Student: The target is the SMODS and SLOG-associating 2TM effector domain-containing protein from Motiliproteus: MNQHLSAFLKSEYQRNYRRFEDHYTKGESANNALKQAKASRIWIVGVLALLFSMHSEFYLGVGAGLIGAYFYQIVSAYMKRAQAEDVVEEVERWFKSKGVILQGKTAFLKDDDQLENPVDLFQDRIYQ

The starting binder is a nanobody: QVQLQESGGGLVQAGDSLRLSCAASGRITSTTKMGWFRQAPGKEREFVAASDWDTYYADSVKGRFTISRNNAKNTVYLQMNSLKPEDTAVYYCVALPRYYTGSGYRRYDEFYWGQGTQVTVSS

How does it sit?

Tutor: Every structure and outcome here is predicted, not measured. With each chain numbered sequentially, binder CDR1 meets target E89 and E92, CDR2 lies against the helical stretch from Y24 to K35, and CDR3 faces E85 and D86. The framework reaches target I101 to Q103.

Student: Binder D54 forms a salt bridge with target K35 and a hydrogen bond with N31. How does D to W at position 54 affect affinity?

Tutor: Predicted affinity falls, and no reliable pose emerges. Tryptophan is bulky and cannot pair with lysine's charge, which may explain it.

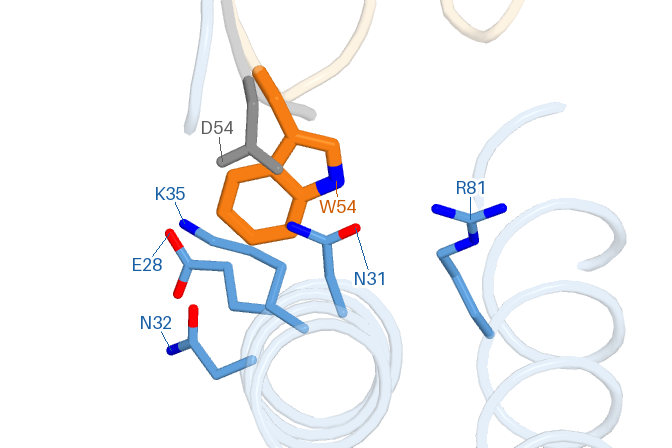
D to W at position 54 is overlaid on the earlier pose, old side chain gray, new orange, and target residues including N31 and K35 blue. Here and below, any dashes link polar atoms that lie close in one sampled model; the description keeps to bonds found in a majority of the models.

Student: Binder T29 rests against target E89, S30 hydrogen-bonds to E92, and Y108 grazes Y78. Is the variant with T to Y at position 29, S to Y at position 30 and Y to V at position 108 better than the incumbent, our best so far?

Tutor: Far worse in the prediction, with its placement uncertain. Two rings may crowd CDR1 against the helix.

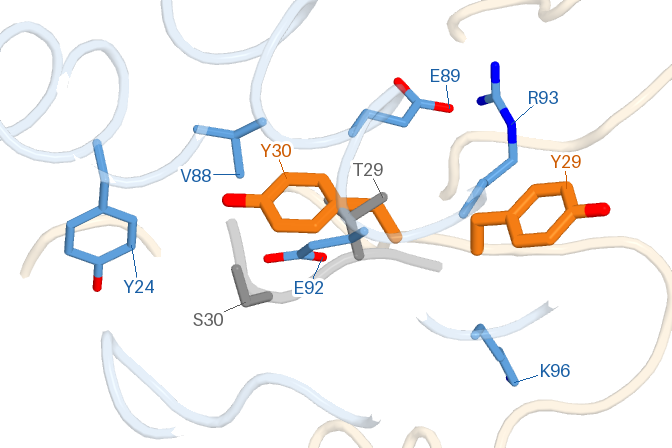
Tyrosines at positions 29 and 30 are overlaid near target E89 and E92.

Student: Binder W53 nestles among target Y24, G27, E28, N31, R81 and E85, hydrogen-bonding to the last. Does W to L at position 53 improve the fit?

Tutor: No, predicted binding worsens sharply, without a dependable pose. Leucine probably cannot fill that space, and it lacks the ring's hydrogen-bond donor.

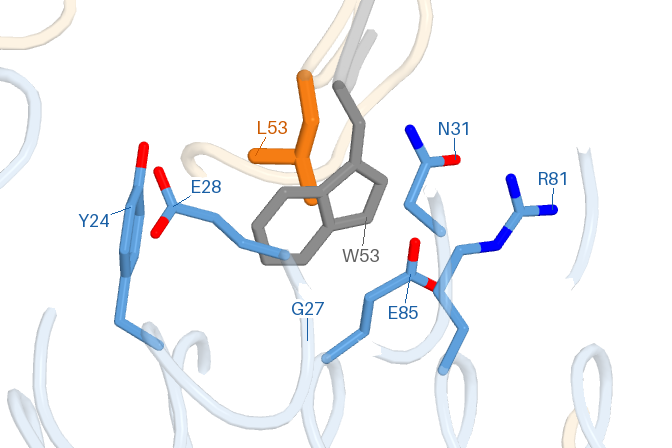
W to L at position 53 is overlaid near target Y24 and R81.

Student: Binder R98 forms salt bridges with target E85 and E89, and binder R106 with E85 and D86. What follows from R to N at position 98 and R to Q at position 106?

Tutor: Predicted affinity falls steeply, and the pose is unresolved. Neutral amides likely suit this acidic patch less well.

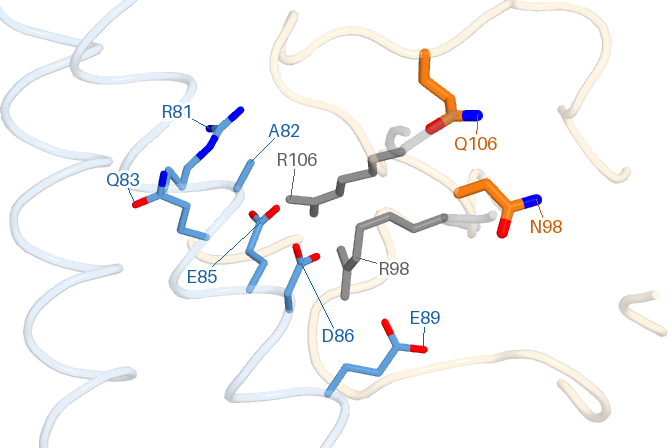
Binder N98 and Q106 are overlaid near target E85, D86 and E89.

Student: Binder Y100 touches and hydrogen-bonds to target D86, while Y108 brushes target Y78. How does Y to L at position 100 with Y to S at position 108 compare?

Tutor: Worse, as modelled, with no trustworthy placement. Losing the bond to D86 may contribute, though neither change is isolated.

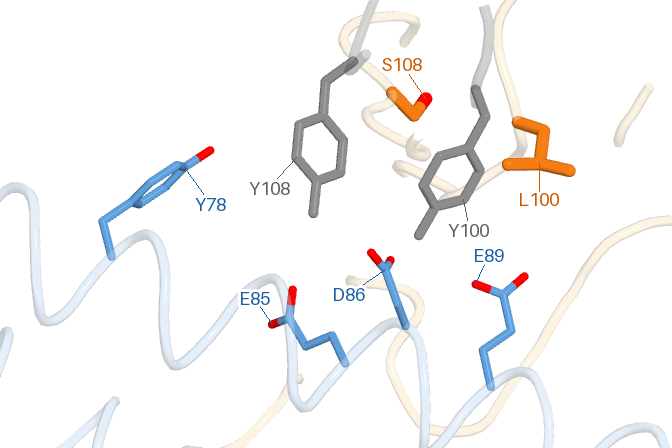
Binder L100 and S108 appear with target Y78 and D86.

Student: Binder W53 lies between target Y24 and R81, and binder R106 pairs with E85 and D86. Does W to K at position 53 with R to N at position 106 help?

Tutor: No, expected binding is much weaker and the pose unclear. Giving up both ring packing and salt bridges is the likely cost.

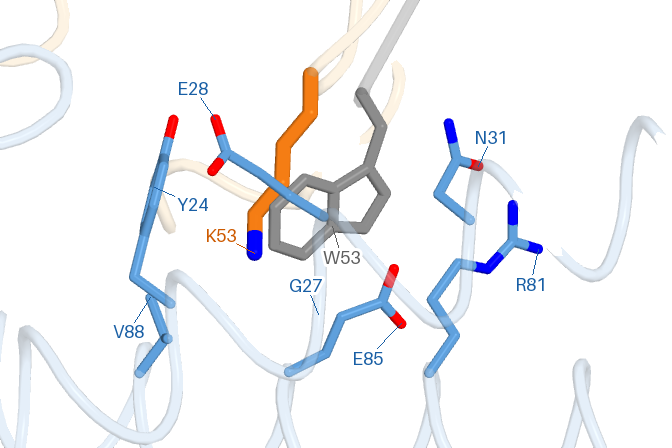
W to K at position 53 is overlaid near target Y24, E28 and R81.

Student: Binder T31 just reaches target E85, and binder L96 has no stable contact. What do T to I at position 31 and L to E at position 96 do?

Tutor: Predicted affinity rises, making this the incumbent. I31 packs against target E85 and V88, while E96 makes no steady contact. Binder N74 gains a hydrogen bond to target K96, and binder R106 leaves A82. Added hydrophobic packing is plausible, but either change could be responsible.

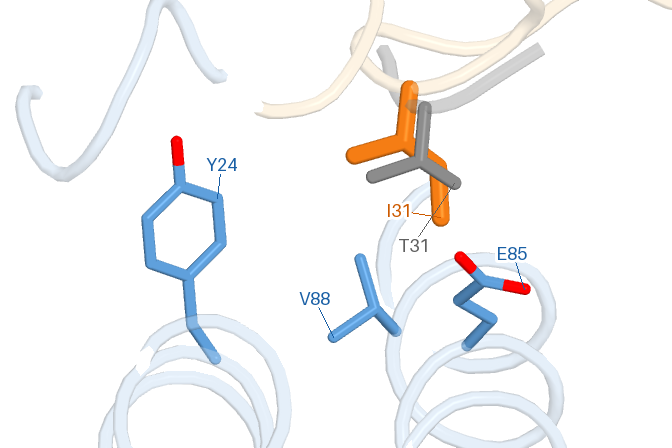
T to I at position 31 appears with target Y24, E85 and V88.

Student: Binder R27 pairs with target E89 beside R93, and binder R106 with target E85 beside R81. Is R to K at position 27 with R to E at position 106 better or worse?

Tutor: Far worse by prediction, with no settled pose. Lysine keeps its charge, so repulsion between the new glutamate and target E85 is the likelier cause.

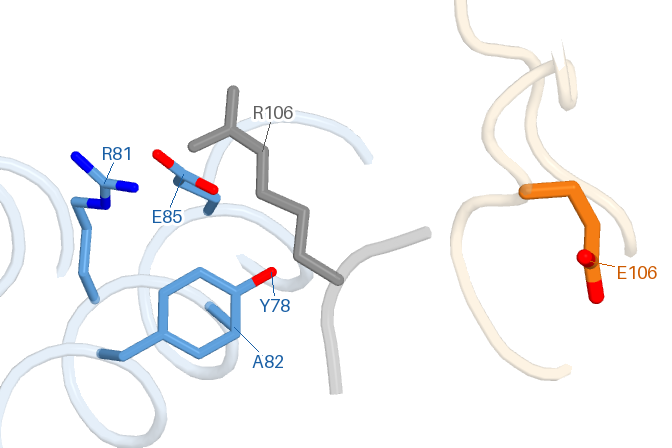
R to E at position 106 is overlaid near target R81 and E85.

Student: Binder T29 still touches target E89. Does T to A at position 29 improve complementarity?

Tutor: Yes, predicted binding improves, and the change is kept. A29 retains that contact, although binder I31 loses target V88 and binder N74 its bond to K96. A small side chain may sit more comfortably, but the contacts don't explain the gain.

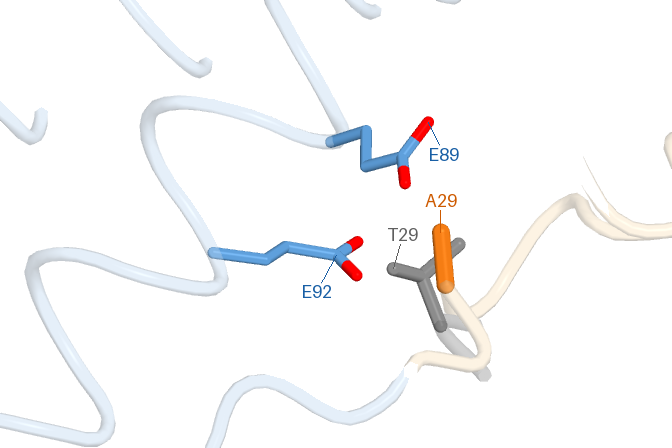
T to A at position 29 appears with target E89 and E92.

Student: Binder R27 now touches target R93, binder R98 pairs with E85, D86 and E89, and binder R107 with E85. What comes of R to E at position 27, R to Y at position 98 and R to K at position 107?

Tutor: Computed affinity drops sharply, leaving the pose uncertain. Removing R98's salt bridges is a reasonable suspect.

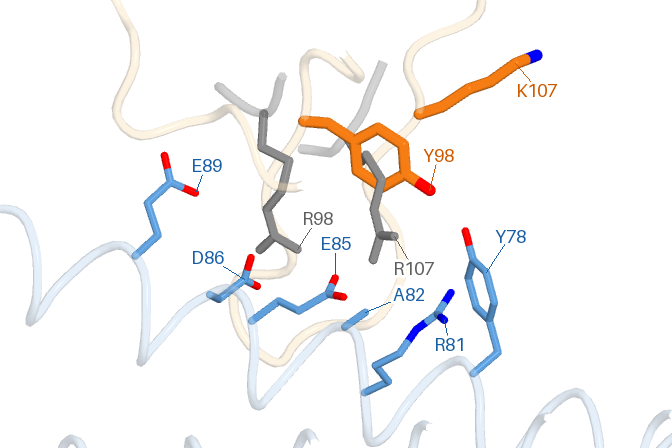
Binder Y98 and K107 are overlaid near target E85, D86 and E89.

Student: Binder S30 hydrogen-bonds to target E92 through both backbone and side chain. How does S to D at position 30 compare with the incumbent?

Tutor: It is predicted to be far worse, with no convincing pose. Aspartate replaces a hydroxyl donor with a charge that probably repels E92.

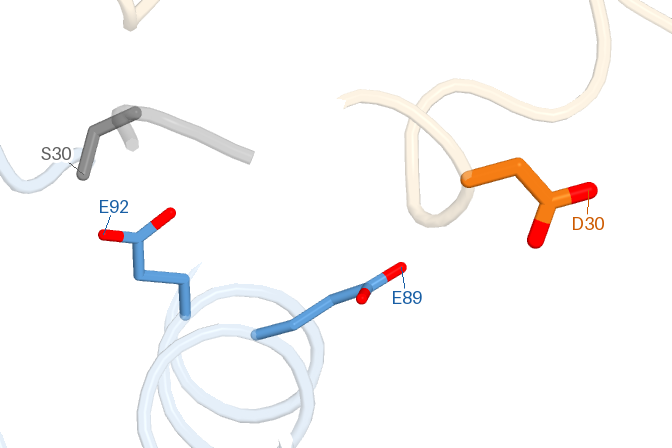
S to D at position 30 is overlaid near target E89 and E92.

Student: Binder T101, R106 and Y108 currently lack steady target contacts. Do T to S at position 101, R to L at position 106 and Y to A at position 108 help?

Tutor: Yes, modelled binding improves, and all three carry forward. None makes a steady contact, and binder R98 loses its salt bridge to target D86, so the contacts offer no explanation.

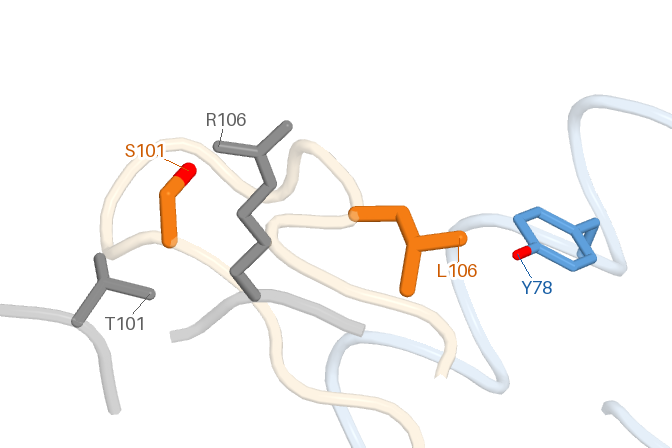
Binder S101 and L106 appear near target Y78, with the old binder laid onto the new pose.

Student: Binder F111 also has no lasting target contact. How does F to Y at position 111 affect affinity?

Tutor: Predicted affinity rises, giving a new incumbent. Y111 has no lasting contact either, and binder N70 lets go of target D113 and L115. The benefit may be indirect.

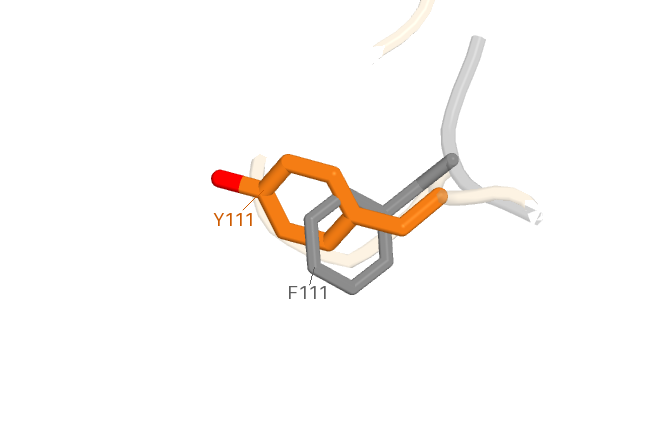
F to Y at position 111 is shown in the new pose, with no target residue close enough to draw.

Student: Binder W53 keeps most of its packing and now hydrogen-bonds to target Y24's backbone, while binder Y99 touches A82. How does W to N at position 53 with Y to A at position 99 fare?

Tutor: Far worse in the prediction, and it cannot be placed reliably. Both changes remove aromatic surface, and the earlier leucine result points toward position 53.

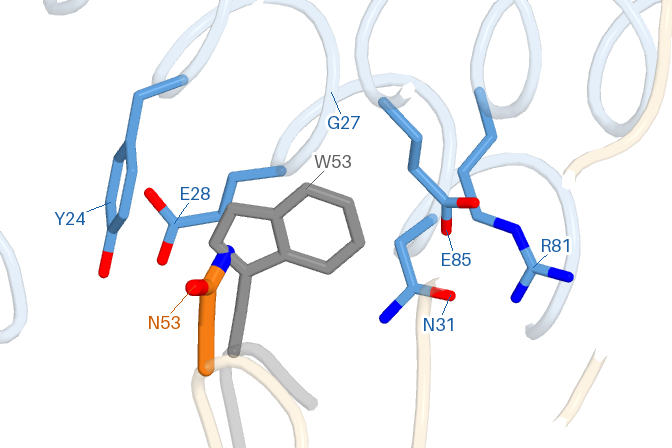
W to N at position 53 is overlaid near target Y24, N31 and R81.

Student: Binder R27 and A29 lean on target E89, and binder T32 skims E85. Do R to N at position 27, A to D at position 29 and T to H at position 32 improve the fit?

Tutor: No, predicted binding worsens greatly, with no clear pose. An aspartate beside target E89 may be repelled.

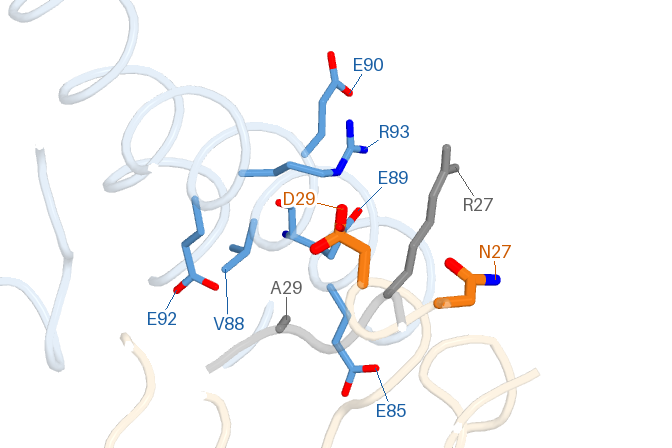
Binder N27 and D29 are overlaid near target E89 and R93.

Student: Binder S30 bonds to target E92, W53 to target Y24, and D54 to target K35. What results from S to H at position 30, W to E at position 53 and D to E at position 54?

Tutor: Expected affinity falls a long way, and placement is doubtful. Losing the hydroxyl and indole while adding acid near target E28 probably hurts.

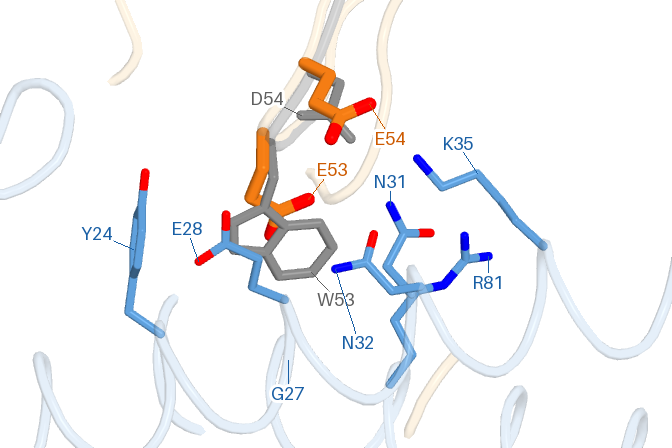
Glutamates at positions 53 and 54 are overlaid near target E28 and K35.

Student: Binder I31 now contacts target Y24, E85 and V88, binder T32 grazes E85, and binder D52 hydrogen-bonds to target N31. Are I to L at position 31, T to Q at position 32 and D to N at position 52 better or worse?

Tutor: Far worse, as computed, and the pose shifts. L31 keeps only V88, Q32 has no steady contact, and N52 merely brushes target R81. Binder W53 loses its bond to Y24, and binder R27 its packing on E89. These modest changes seem to disturb a close fit together.

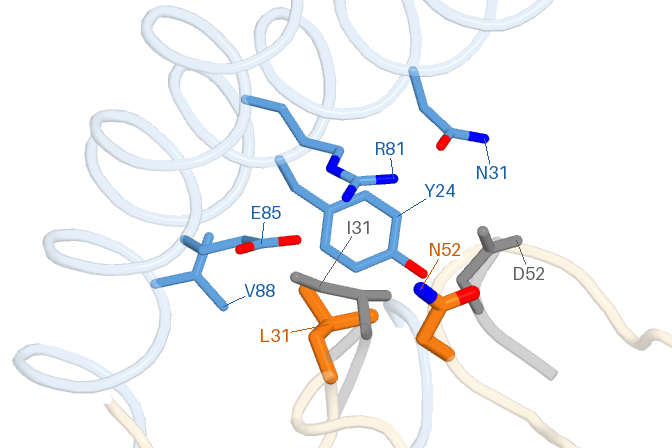
Binder L31 and N52 appear with target Y24, N31, R81 and V88.

Student: Which design is best overall?

Tutor: The one carrying A29, I31, E96, S101, L106, A108 and Y111, predicted to bind far better than the start: QVQLQESGGGLVQAGDSLRLSCAASGRIASITKMGWFRQAPGKEREFVAASDWDTYYADSVKGRFTISRNNAKNTVYLQMNSLKPEDTAVYYCVAEPRYYSGSGYLRADEYYWGQGTQVTVSS

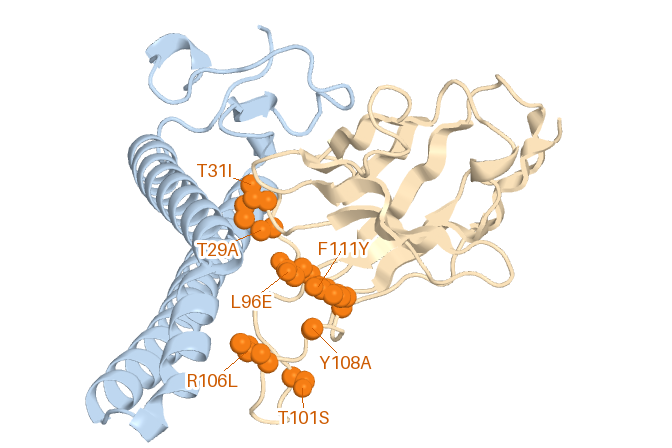
The final complex shows the target pale blue, the binder pale orange, and side chains differing from the start as orange spheres.

Student: What does this target want from a binder?

Tutor: The predictions favor tryptophan at binder position 53 for broad packing, serine at 30 for target E92, aspartate at 54 for target K35, and small alanine at 29. Single changes support each, as well as tyrosine at 111, away from the contacts.

Combined changes suggest isoleucine at 31 against target Y24 and V88, and arginine at 98 beside target E85 and D86. The confidently modelled final interface also pairs binder E96 with target R81, binder D52 with target N31, and framework R69 and N71 with target Q103.

The predictions argue against shrinking position 53, crowding 29 and 30, removing the charge at 98, or pointing acids at the target's acidic stretch from E85 to E92.